# Nanobody replacements at the surface of a GyrI-like protein

An aspartate in a loop, followed by a glycine and a proline, marked one side of this site. Beside it lay strands bearing both hydrophobic and charged side chains. The target was a GyrI-like domain-containing protein from an unclassified Rhodoblastus, possibly a single domain of it, and the binder was a nanobody.

Target sequence: MLEAMEIVDMADFDVALIPVEVEAARIRDVMGSTLAELRAAVAAQGIAADGPWLTHHWRQPGEKFLFDLCLPTPRPVAATGRIRPGVISAARIARCHYVGDYSGLPGAWTAFSSWVAAQGVKTRADFWEIYLCGPASGLPPQEWRTELVKPLD

Starting nanobody: QVQLVESGGGLVQAGGSLRLSCAASGLTFSNYAMGWFRQAPGKEREFVAAIRWSGSTYYADSVKGRFTISRDNSKNTQYLQMNSLKPEDTAVYYCAALSPIVILSPSGVDYWGQGTQVTVSS

Backbone model:
């Protein structure tokens, strides 16, 4: 279920990230351990996370997903291993909330993209998913909340 | 249910100071940037300041150097210290819970407080 579809202005923020390339069928297998690695690396630098984790997708997925798994930080992290500093740049964005389990995300993106197209705006190729409430919440999957973000030109 | 409760507004002379507080409940405070917006009579609600969980801050140009936003995560409370107040600062000040993305537009705010009046006399 989609909620709160809006076009708004977003400020920039720093992230720590790990680039991920994974087959669509395997994405669930790698996400938990990759996030744990990222959180541990950021904490080891004495940096507190600055919000929920997110994925930054550079293009629509094909047979493989190519994205950065990101954790917001108050300042740039030092690069170590596969951890890199990054910036989510300030932008005008379209955003909404998807409420439901992750199997509904493709349909949610279809509906959200149709709404964005109807606004008559030009969009960038990249997009974000922000995991506001998920498995770690203890709530049932139908109550999970993911923010969908599509940047505009 | 989310509640944001403001306090600390009032009447003050130009050049004076006020400290606003906003206590939050019913949300995971660590997932939200917190902020303040204000609305003067006959004007649109506008961004004033925001602060992320870690303490990173954002300010409108009109208040930079005069206002300081802070948060006490152990109390789920944010504060706005307003110094060197001007008559132009007269407005209703609203506490806001933003997503982890700092939203600068009022239409993108997830939760609002009731508002607290600040009046700066000449």
């Amino acid at each position: 279920m989609l909620e709160a579809m809006e076009i708004v202005d977003m400020a920039d923020f720093d992230v720590a990230l790990i680039p991920v390339e994974v087959e669509a069928a395997r994405i669930r297998d790698v996400m938990g351990s990759t996030l744990a690695e990222l959180r541990a690396a950021v904490a080891a630098q004495g940096i507190a996370a600055d919000g929920p984790w997110l994925t930054h997708h550079w293009r629509q997925p094909g047979e493989k997903f190519l994205f950065d798994l990101c954790l917001p930080t108050p300042r740039p992290v030092a690069a170590t291993g596969r951890i890199r500093p990054g910036v989510i740049s300030a932008a005008r964005i379209a955003r909404c909330h998807y409420v439901g389990d992750y199997s509904g995300l493709p349909g949610a993106w279809t509906a959200f993209s149709s709404w964005v197209a109807a606004q008559g705006v030009k969009t960038r190729a990249d997009f974000w998913e922000i995991y506001l409430c998920g498995p770690a919440s203890g709530l049932p999957p139908q109550e999970w909340r993911t923010e969908l973000v599509k940047p505009l030109d | 249910q989310v509640q944001l409760v403001e306090s600390g507004g009032g009447l003050v002379q130009a050049g004076g100071s006020l400290r606003l507080s906003c206590a939050a409940s019913g949300l995971t405070f660590s997932n939200y940037a917190m902020g303040w917006f204000r609305q003067a009579p006959g004007k649109e609600r506008e961004f004033v300041a925001a602060i992320r969980w870690s303490g990173s801050t954002y300010y409108a140009d009109s208040v930079k150097g005069r206002f300081t936003i802070s948060r006490d995560n152990s109390k789920n409370t944010q504060y706005l210290q307003m110094n060197s107040l001007k008559p132009e600062d007269t407005a209703v000040y609203y506490c806001a819970a933003l997503s982890p993305i700092v939203i600068l537009s009022p239409s993108g705010v997830d939760y609002w407080g009731q508002g607290t009046q600040v009046t700066v006399s000449s």

All structures and outcomes here were computed, with the modelled interface as the basis for judgment, and none was measured. Numbering runs sequentially along each chain and follows no antibody scheme. Each trial altered the best nanobody so far, called the template.

In the starting model, the binder's CDR2 met the target's Asp50 loop, while CDR1 touched target Pro52 and Leu132. CDR3 ran along target Val8 to Ala11 and reached across to target Arg95.

## CDR3 and the loop around target Asp50

In trial 1, p.Gly108Leu lowered predicted affinity. The binder's glycine in CDR3 had only grazed target Val8 and Arg95, and the leucine variant could not be placed reliably. The loop may have needed glycine's small size or backbone freedom.

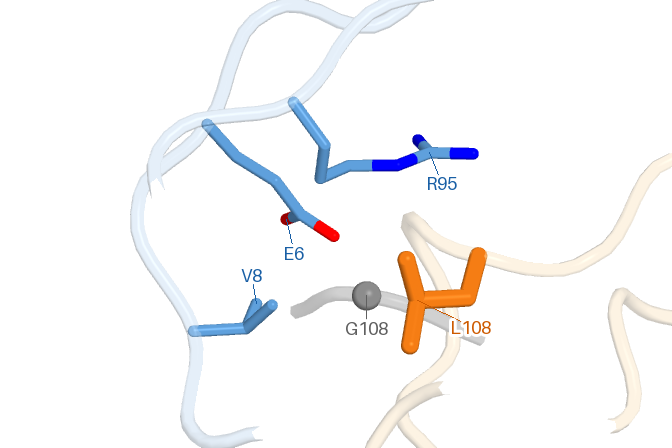
Binder p.Gly108Leu near target Glu6, Val8 and Arg95, with the old side chain gray, the new one orange and target residues blue. Here and below, any dashes link polar atoms that lie close in one sampled model; a bond that most other predictions lack is treated as absent in the text.

Trial 2, p.Asp110Ala, was predicted to be damaging. This CDR3 aspartate had formed a salt bridge with target Arg95, and the variant's position was uncertain. Alanine presumably offered too little in exchange, having neither charge nor much surface.

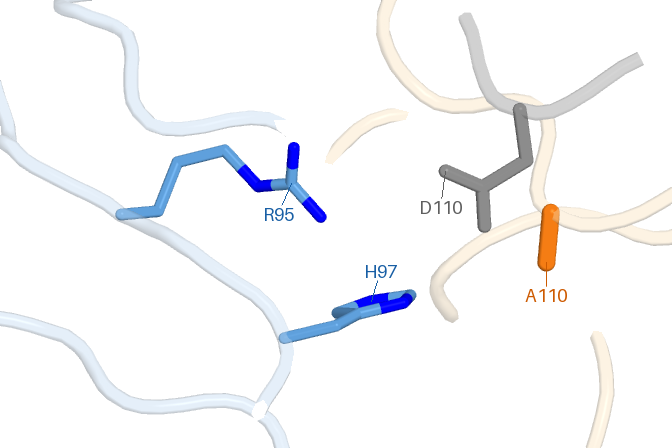
Binder p.Asp110Ala beside target Arg95 and His97.

Predicted affinity fell with p.Trp53Leu in trial 3. The listed contact of this CDR2 tryptophan was a hydrogen bond from its backbone to target Asp50, which leucine could also make in principle. That contact therefore did not explain the result, and no dependable binding mode emerged.

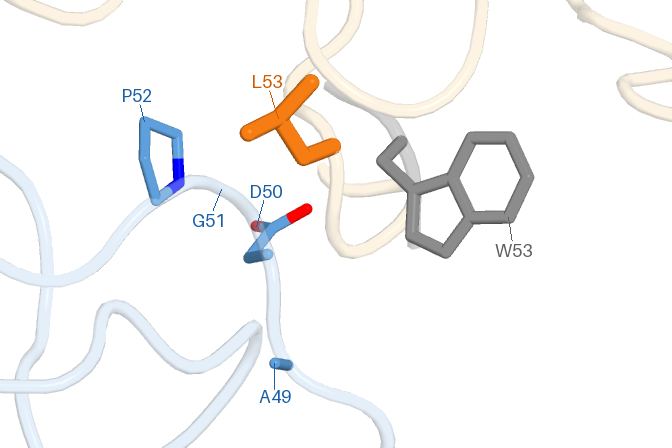
Binder p.Trp53Leu, laid onto the earlier pose, with target Ala49 to Pro52.

Trial 4 combined p.Pro100Gln + p.Leu104Phe, and predicted affinity was far lower. In CDR3, binder Pro100 had rested against target Pro52 and Leu132, while Leu104 paired its backbone with target Asp9. The variant's placement was unreliable. A flexible, polar glutamine may have suited the nonpolar patch poorly, though phenylalanine could also have contributed.

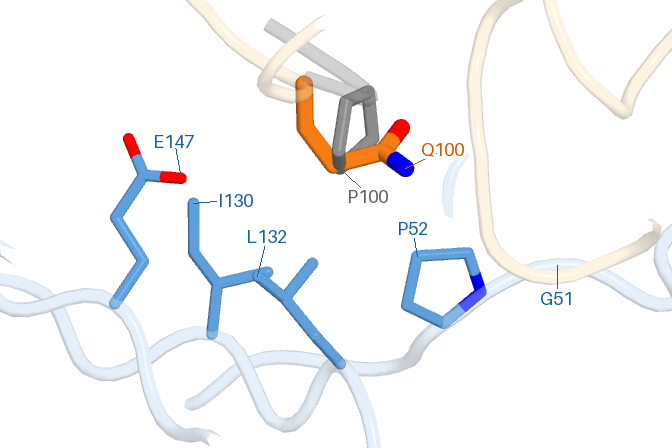
Binder p.Pro100Gln among target Pro52, Ile130 and Leu132.

The pair p.Ser107Arg + p.Gly108Trp, trial 5, was predicted to be severely damaging. Both original CDR3 residues had skimmed target Val8 and its surroundings, and the variant found no convincing orientation. Crowding by the large side chains was plausible, as was repulsion between the new arginine and target Arg95.

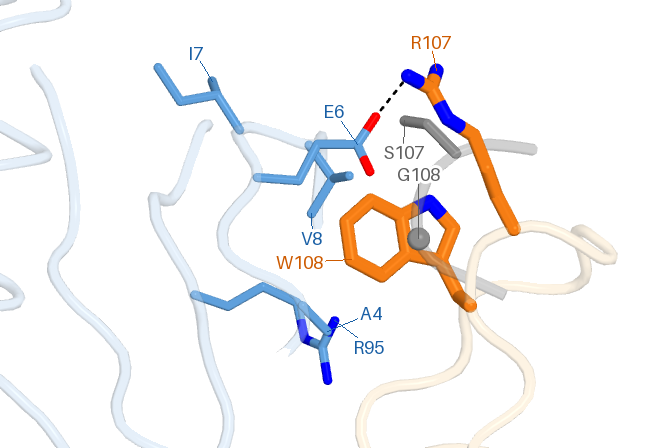
Binder p.Ser107Arg + p.Gly108Trp near target Glu6, Val8 and Arg95.

With p.Asn31Arg + p.Pro100Gln, trial 6 gave lower predicted affinity. Binder Asn31 in CDR1 had touched target Pro52 and hydrogen-bonded to the backbone of target Leu132, the same residues that binder Pro100 met. Both replacements may have disturbed this shared patch, but the model was too uncertain to show how.

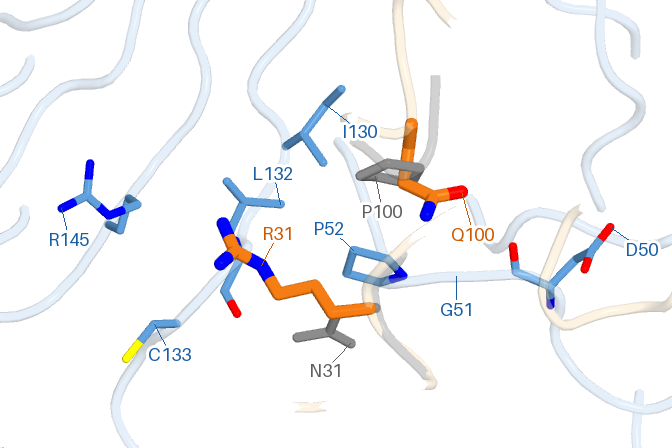
Binder p.Asn31Arg + p.Pro100Gln, overlaid on the earlier pose, near target Pro52 and Leu132.

In trial 7, p.Ile103Thr + p.Asp110Ile was predicted to be tolerated, with no clear gain, so the starting design remained the template. Binder Thr103 kept isoleucine's contact with target Val8 and added Asp9. Binder Ile110 gave up the salt bridge to target Arg95 and leaned against target His97, while some contacts elsewhere lapsed. The bridge was thus dispensable in this pair, perhaps because isoleucine supplied packing that alanine could not.

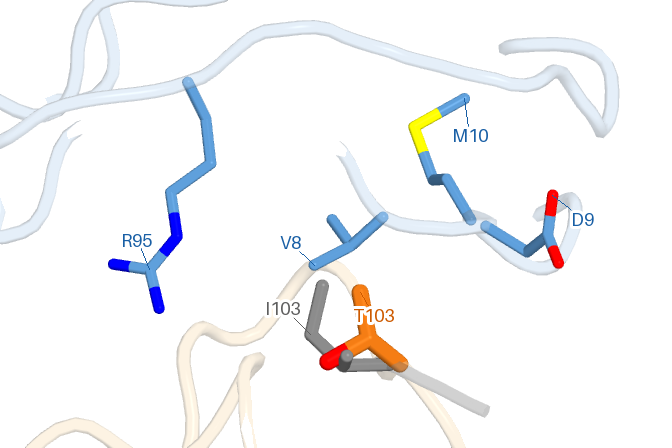
Binder p.Ile103Thr beside target Val8, Asp9 and Met10.

Predicted affinity dropped sharply in trial 8, p.Arg52Asp + p.Pro100Ile. Binder Arg52 in CDR2 had lain against target Phe13 and held target Asp50 through a salt bridge and a hydrogen bond to its backbone. No trustworthy complex emerged. Setting one carboxylate opposite another probably hurt, but the proline was lost too.

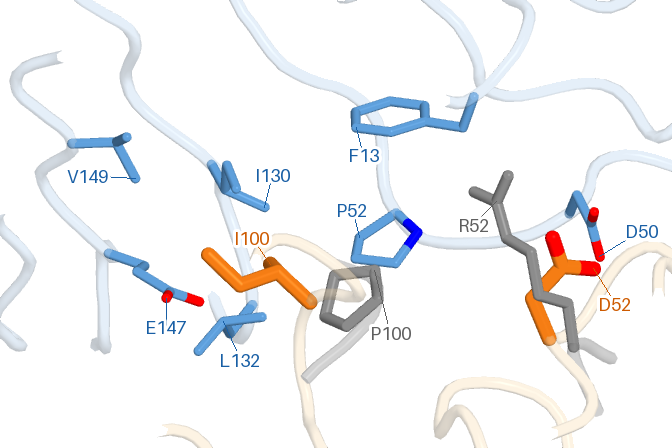
Binder p.Arg52Asp + p.Pro100Ile, superimposed on the earlier pose, with target Phe13, Asp50 and Pro52.

## CDR1 and CDR2 near the target's prolines

Trial 9, p.Ser54Trp, raised predicted affinity and became the template. The CDR2 serine had hydrogen-bonded to target Asp50 and touched target Pro74, whereas tryptophan spread across target Pro72, Thr73 and Pro74. The nanobody shifted, bringing its Trp53 against target Gly51, Pro52 and Pro72, while its Arg52 lost contacts with target Phe13 and Asp50. Aromatic rings stack well on prolines, which may have outweighed the lost hydrogen bonds.

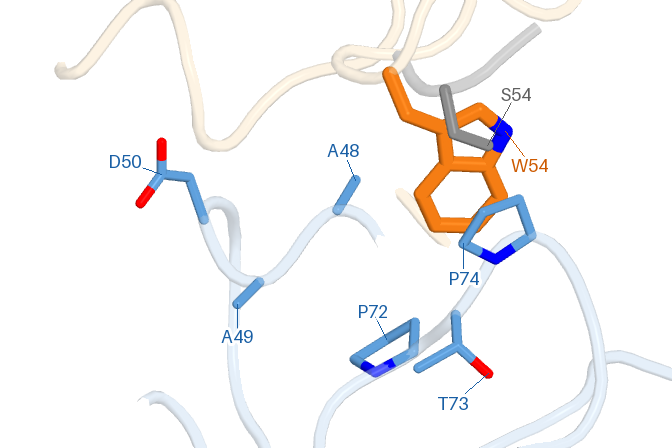
Binder p.Ser54Trp with target Asp50, Pro72, Thr73 and Pro74.

For p.Ser30Asp + p.Ile101Gly in trial 10, predicted affinity was much lower. Binder Ser30 in CDR1 had only brushed target Gly51 and Pro52, but Ile101 in CDR3 had nestled among target Met10, Phe13, Ile130 and Val149. The variant could not be positioned with confidence. Glycine would leave that hydrophobic hollow empty, and the added acid near target Asp50 may have compounded the loss.

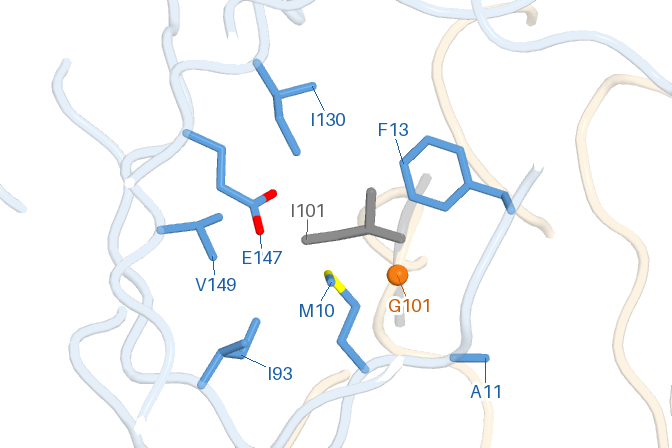
Binder p.Ile101Gly among target Met10, Phe13, Ile130 and Val149.

Trial 11, p.Trp53Tyr + p.Ser107Thr, was predicted to be damaging. Binder Tyr53 kept target Gly51 and Pro52, lost Pro72, and gained Ala48 and Asp50, including a hydrogen bond to the latter. Binder Thr107 stayed as peripheral as the serine. Together with the leucine result, this suggested a preference for tryptophan's broad ring, although tyrosine was not tested alone.

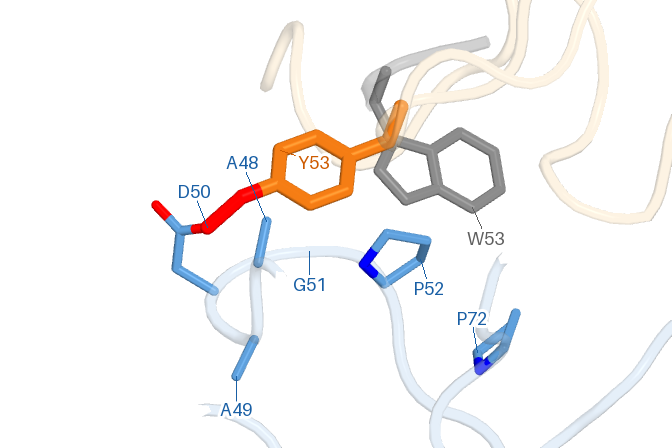
Binder p.Trp53Tyr near target Ala48, Asp50, Pro52 and Pro72.

In trial 12, p.Ser30Arg + p.Ile103Val was predicted to be advantageous and was carried forward. Binder Arg30 turned a marginal position into a salt bridge with target Asp50. Binder Ile103 had no consistent contact in this template, but valine paired its backbone with target Asp9 and touched Asp9 and Ala11. The binder's Trp53 also exchanged target Pro72 for Ala48 and Ala49, and its Pro100 reached target Ile130. Charge pairing, a better seated CDR3, or both could have produced the gain.

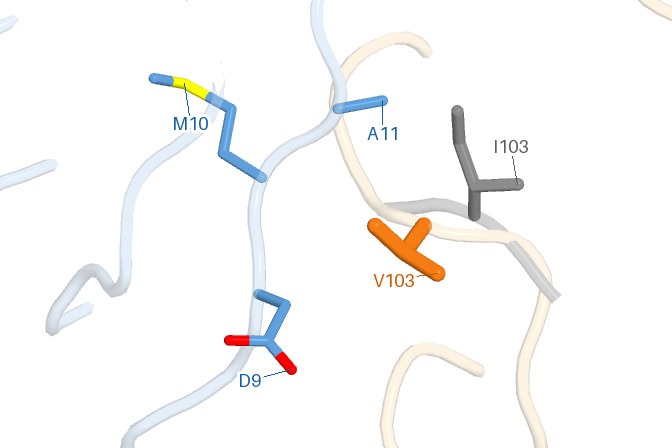
Binder p.Ile103Val alongside target Asp9, Met10 and Ala11.

## Around target Leu132, Glu147 and the flanking loops

Predicted affinity was far lower after p.Ser99Gln in trial 13. The binder's serine in CDR3 had hydrogen-bonded to target Glu147, and the variant's binding mode was left unresolved. Glutamine can also donate hydrogen bonds, so its extra length was the likelier problem.

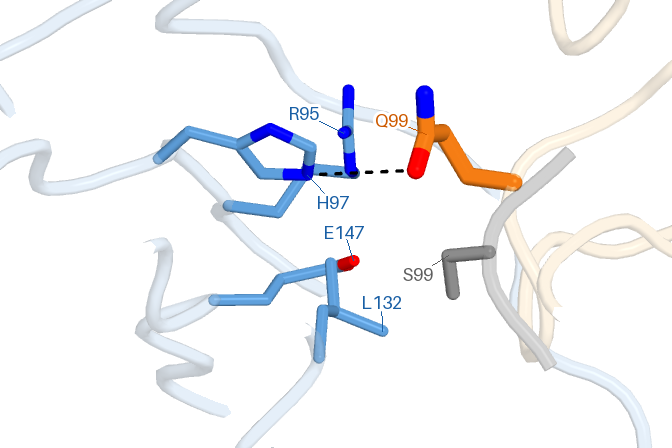
Binder p.Ser99Gln near target His97, Leu132 and Glu147.

Trial 14, p.Arg30His + p.Trp54Gln, left predicted affinity about level, and the template was kept. Binder His30 traded the salt bridge for a hydrogen bond to the backbone of target Asp50. Binder Gln54 left target Pro72 to Pro74 for Ala48. The binder's Trp53 moved onto target Phe13 and Pro72, and its Asn31 bonded to the backbone of target Tyr131. This rearrangement may have offset the losses.

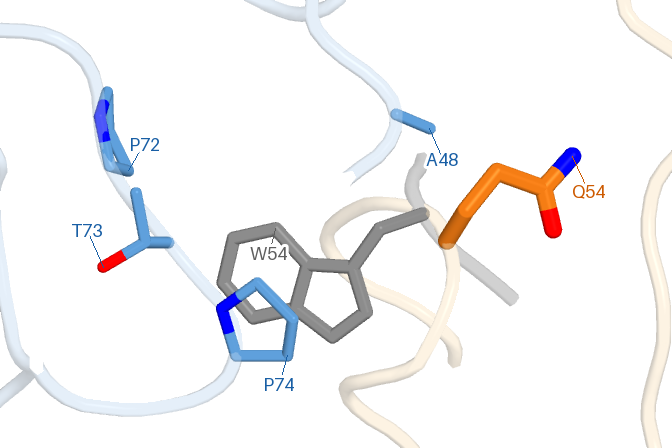
Binder p.Trp54Gln with target Ala48 and Pro72 to Pro74.

Higher predicted affinity followed p.Thr28Val + p.Pro106Ser in trial 15, making this variant the template. Binder Thr28 in CDR1 had lightly touched target Leu132, Cys133 and Ser137, whereas valine settled against Cys133. Exchanging a hydroxyl for a methyl plausibly suited that nonpolar neighbor. Binder position 106 had no lasting target contact before or after, but an effect on CDR3's shape could not be excluded.

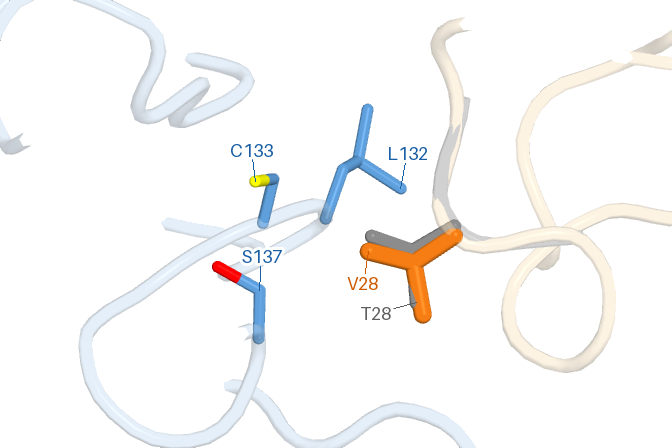
Binder p.Thr28Val beside target Leu132, Cys133 and Ser137.

Trial 16 brought p.Asn31Ser + p.Pro100Leu, which lowered predicted affinity. Binder Ser31 kept the hydrogen bond to the backbone of target Leu132, but its packing moved from target Pro52 to Leu132. Binder Leu100 retained target Pro52 while losing Ile130 and Leu132, and binder Tyr32 also lost that leucine. Proline's compact ring may have fitted in a way that hydrophobicity alone could not reproduce.

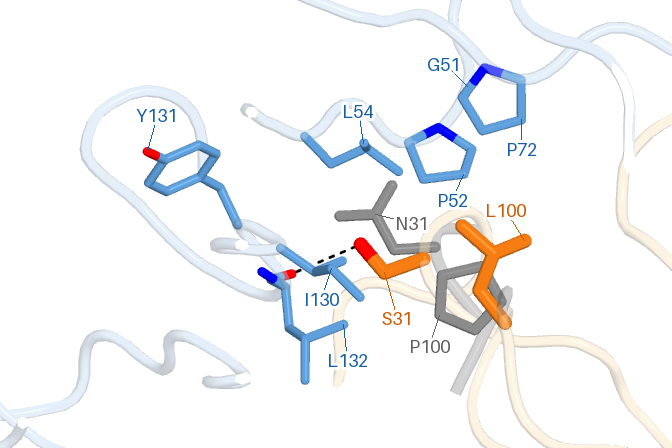
Binder p.Asn31Ser + p.Pro100Leu with target Pro52, Ile130 and Leu132.

In trial 17, p.Trp54Leu was predicted to be strongly damaging. Leucine still reached target Thr73 and Pro74 but missed Pro72. Binder Trp53 moved to that proline, leaving target Ala48 and Ala49, and binder Pro100 lost target Ile130. Leucine seemed a poor substitute for the flat ring. Since glutamine had been tolerated alongside His30, however, lost proline contact did not fully explain so large a fall.

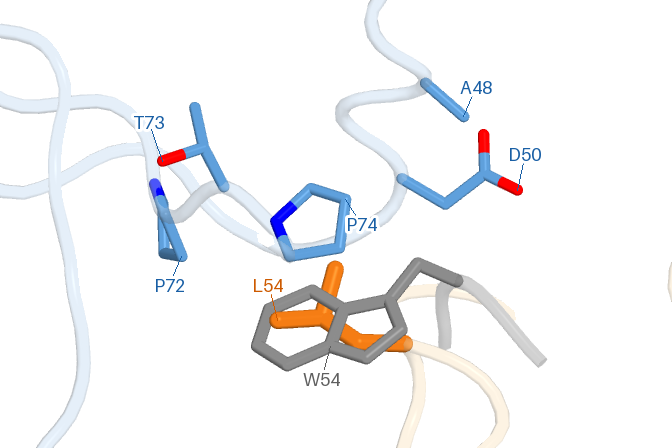
Binder p.Trp54Leu with target Pro72, Thr73 and Pro74.

Predicted affinity declined in trial 18, p.Gly108Ser + p.Asp110His. Binder Ser108 gained hydrogen bonds to target Glu6 and Arg95. Binder His110 lost the Arg95 salt bridge, escaped an unfavorable approach to target Glu6, kept target His97, and added contacts with target Leu132, Arg145 and Glu147, hydrogen-bonding to the last two. Elsewhere, binder Val28, Trp53 and Pro100 lost target Cys133, Asp50 and Ile130, respectively. The new polar contacts may not have repaid that lost packing.

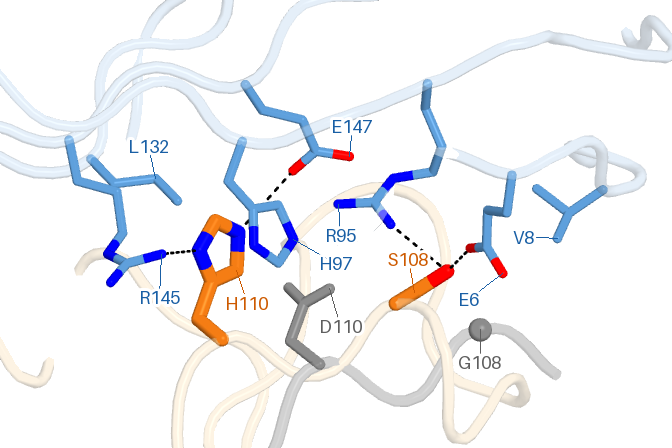
Binder p.Gly108Ser + p.Asp110His near target Glu6, Arg95, His97, Arg145 and Glu147.

## The whole interface

The best design came from trial 15 and carried p.Thr28Val + p.Ser30Arg + p.Ser54Trp + p.Ile103Val + p.Pro106Ser. Its interface was modelled with confidence, and its predicted affinity was far higher than at the start.

Final nanobody: QVQLVESGGGLVQAGGSLRLSCAASGLVFRNYAMGWFRQAPGKEREFVAAIRWWGSTYYADSVKGRFTISRDNSKNTQYLQMNSLKPEDTAVYYCAALSPIVVLSSSGVDYWGQGTQVTVSS

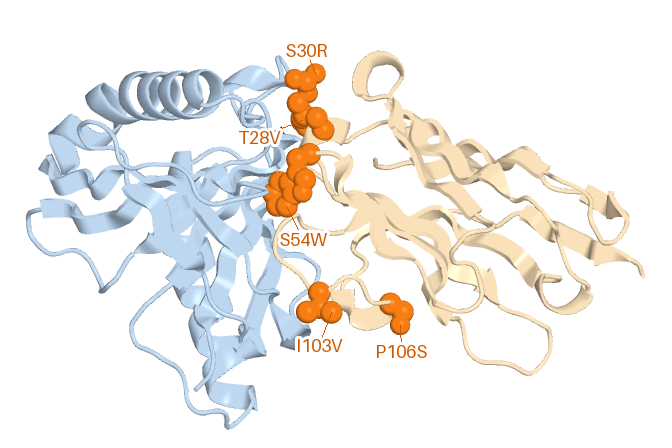
The final complex, with the target pale blue, the binder pale orange and side chains that differ from the start as orange spheres.

The predictions favored broad aromatic rings over the target's proline-bearing loops: binder Trp53 along target Ala48 to Pro52, and Trp54 across target Pro72 to Pro74. In CDR3 they favored compact Pro100 against target Pro52, Ile130 and Leu132, and hydrophobic Ile101 against target Met10, Phe13 and Ile130. Binder Val103 beside target Asp9 and Val28 against target Cys133 added small nonpolar contacts, though these and Pro100 and Ile101 were tested only in paired replacements.

The favored polar partners were binder Arg30 for target Asp50, Asn31 for the backbone of target Leu132, and short Ser99 for target Glu147. Binder Asp110 paired with target Arg95, although isoleucine was tolerated there alongside Thr103.

The predictions argued against leucine in place of either tryptophan, a longer side chain at binder 99, bulk at 108 and alanine at 110. Pairs that removed Pro100 or Ile101, or put an acid near target Asp50, also fared poorly. Extra hydrogen bonds brought no predicted gain when existing packing was lost with them.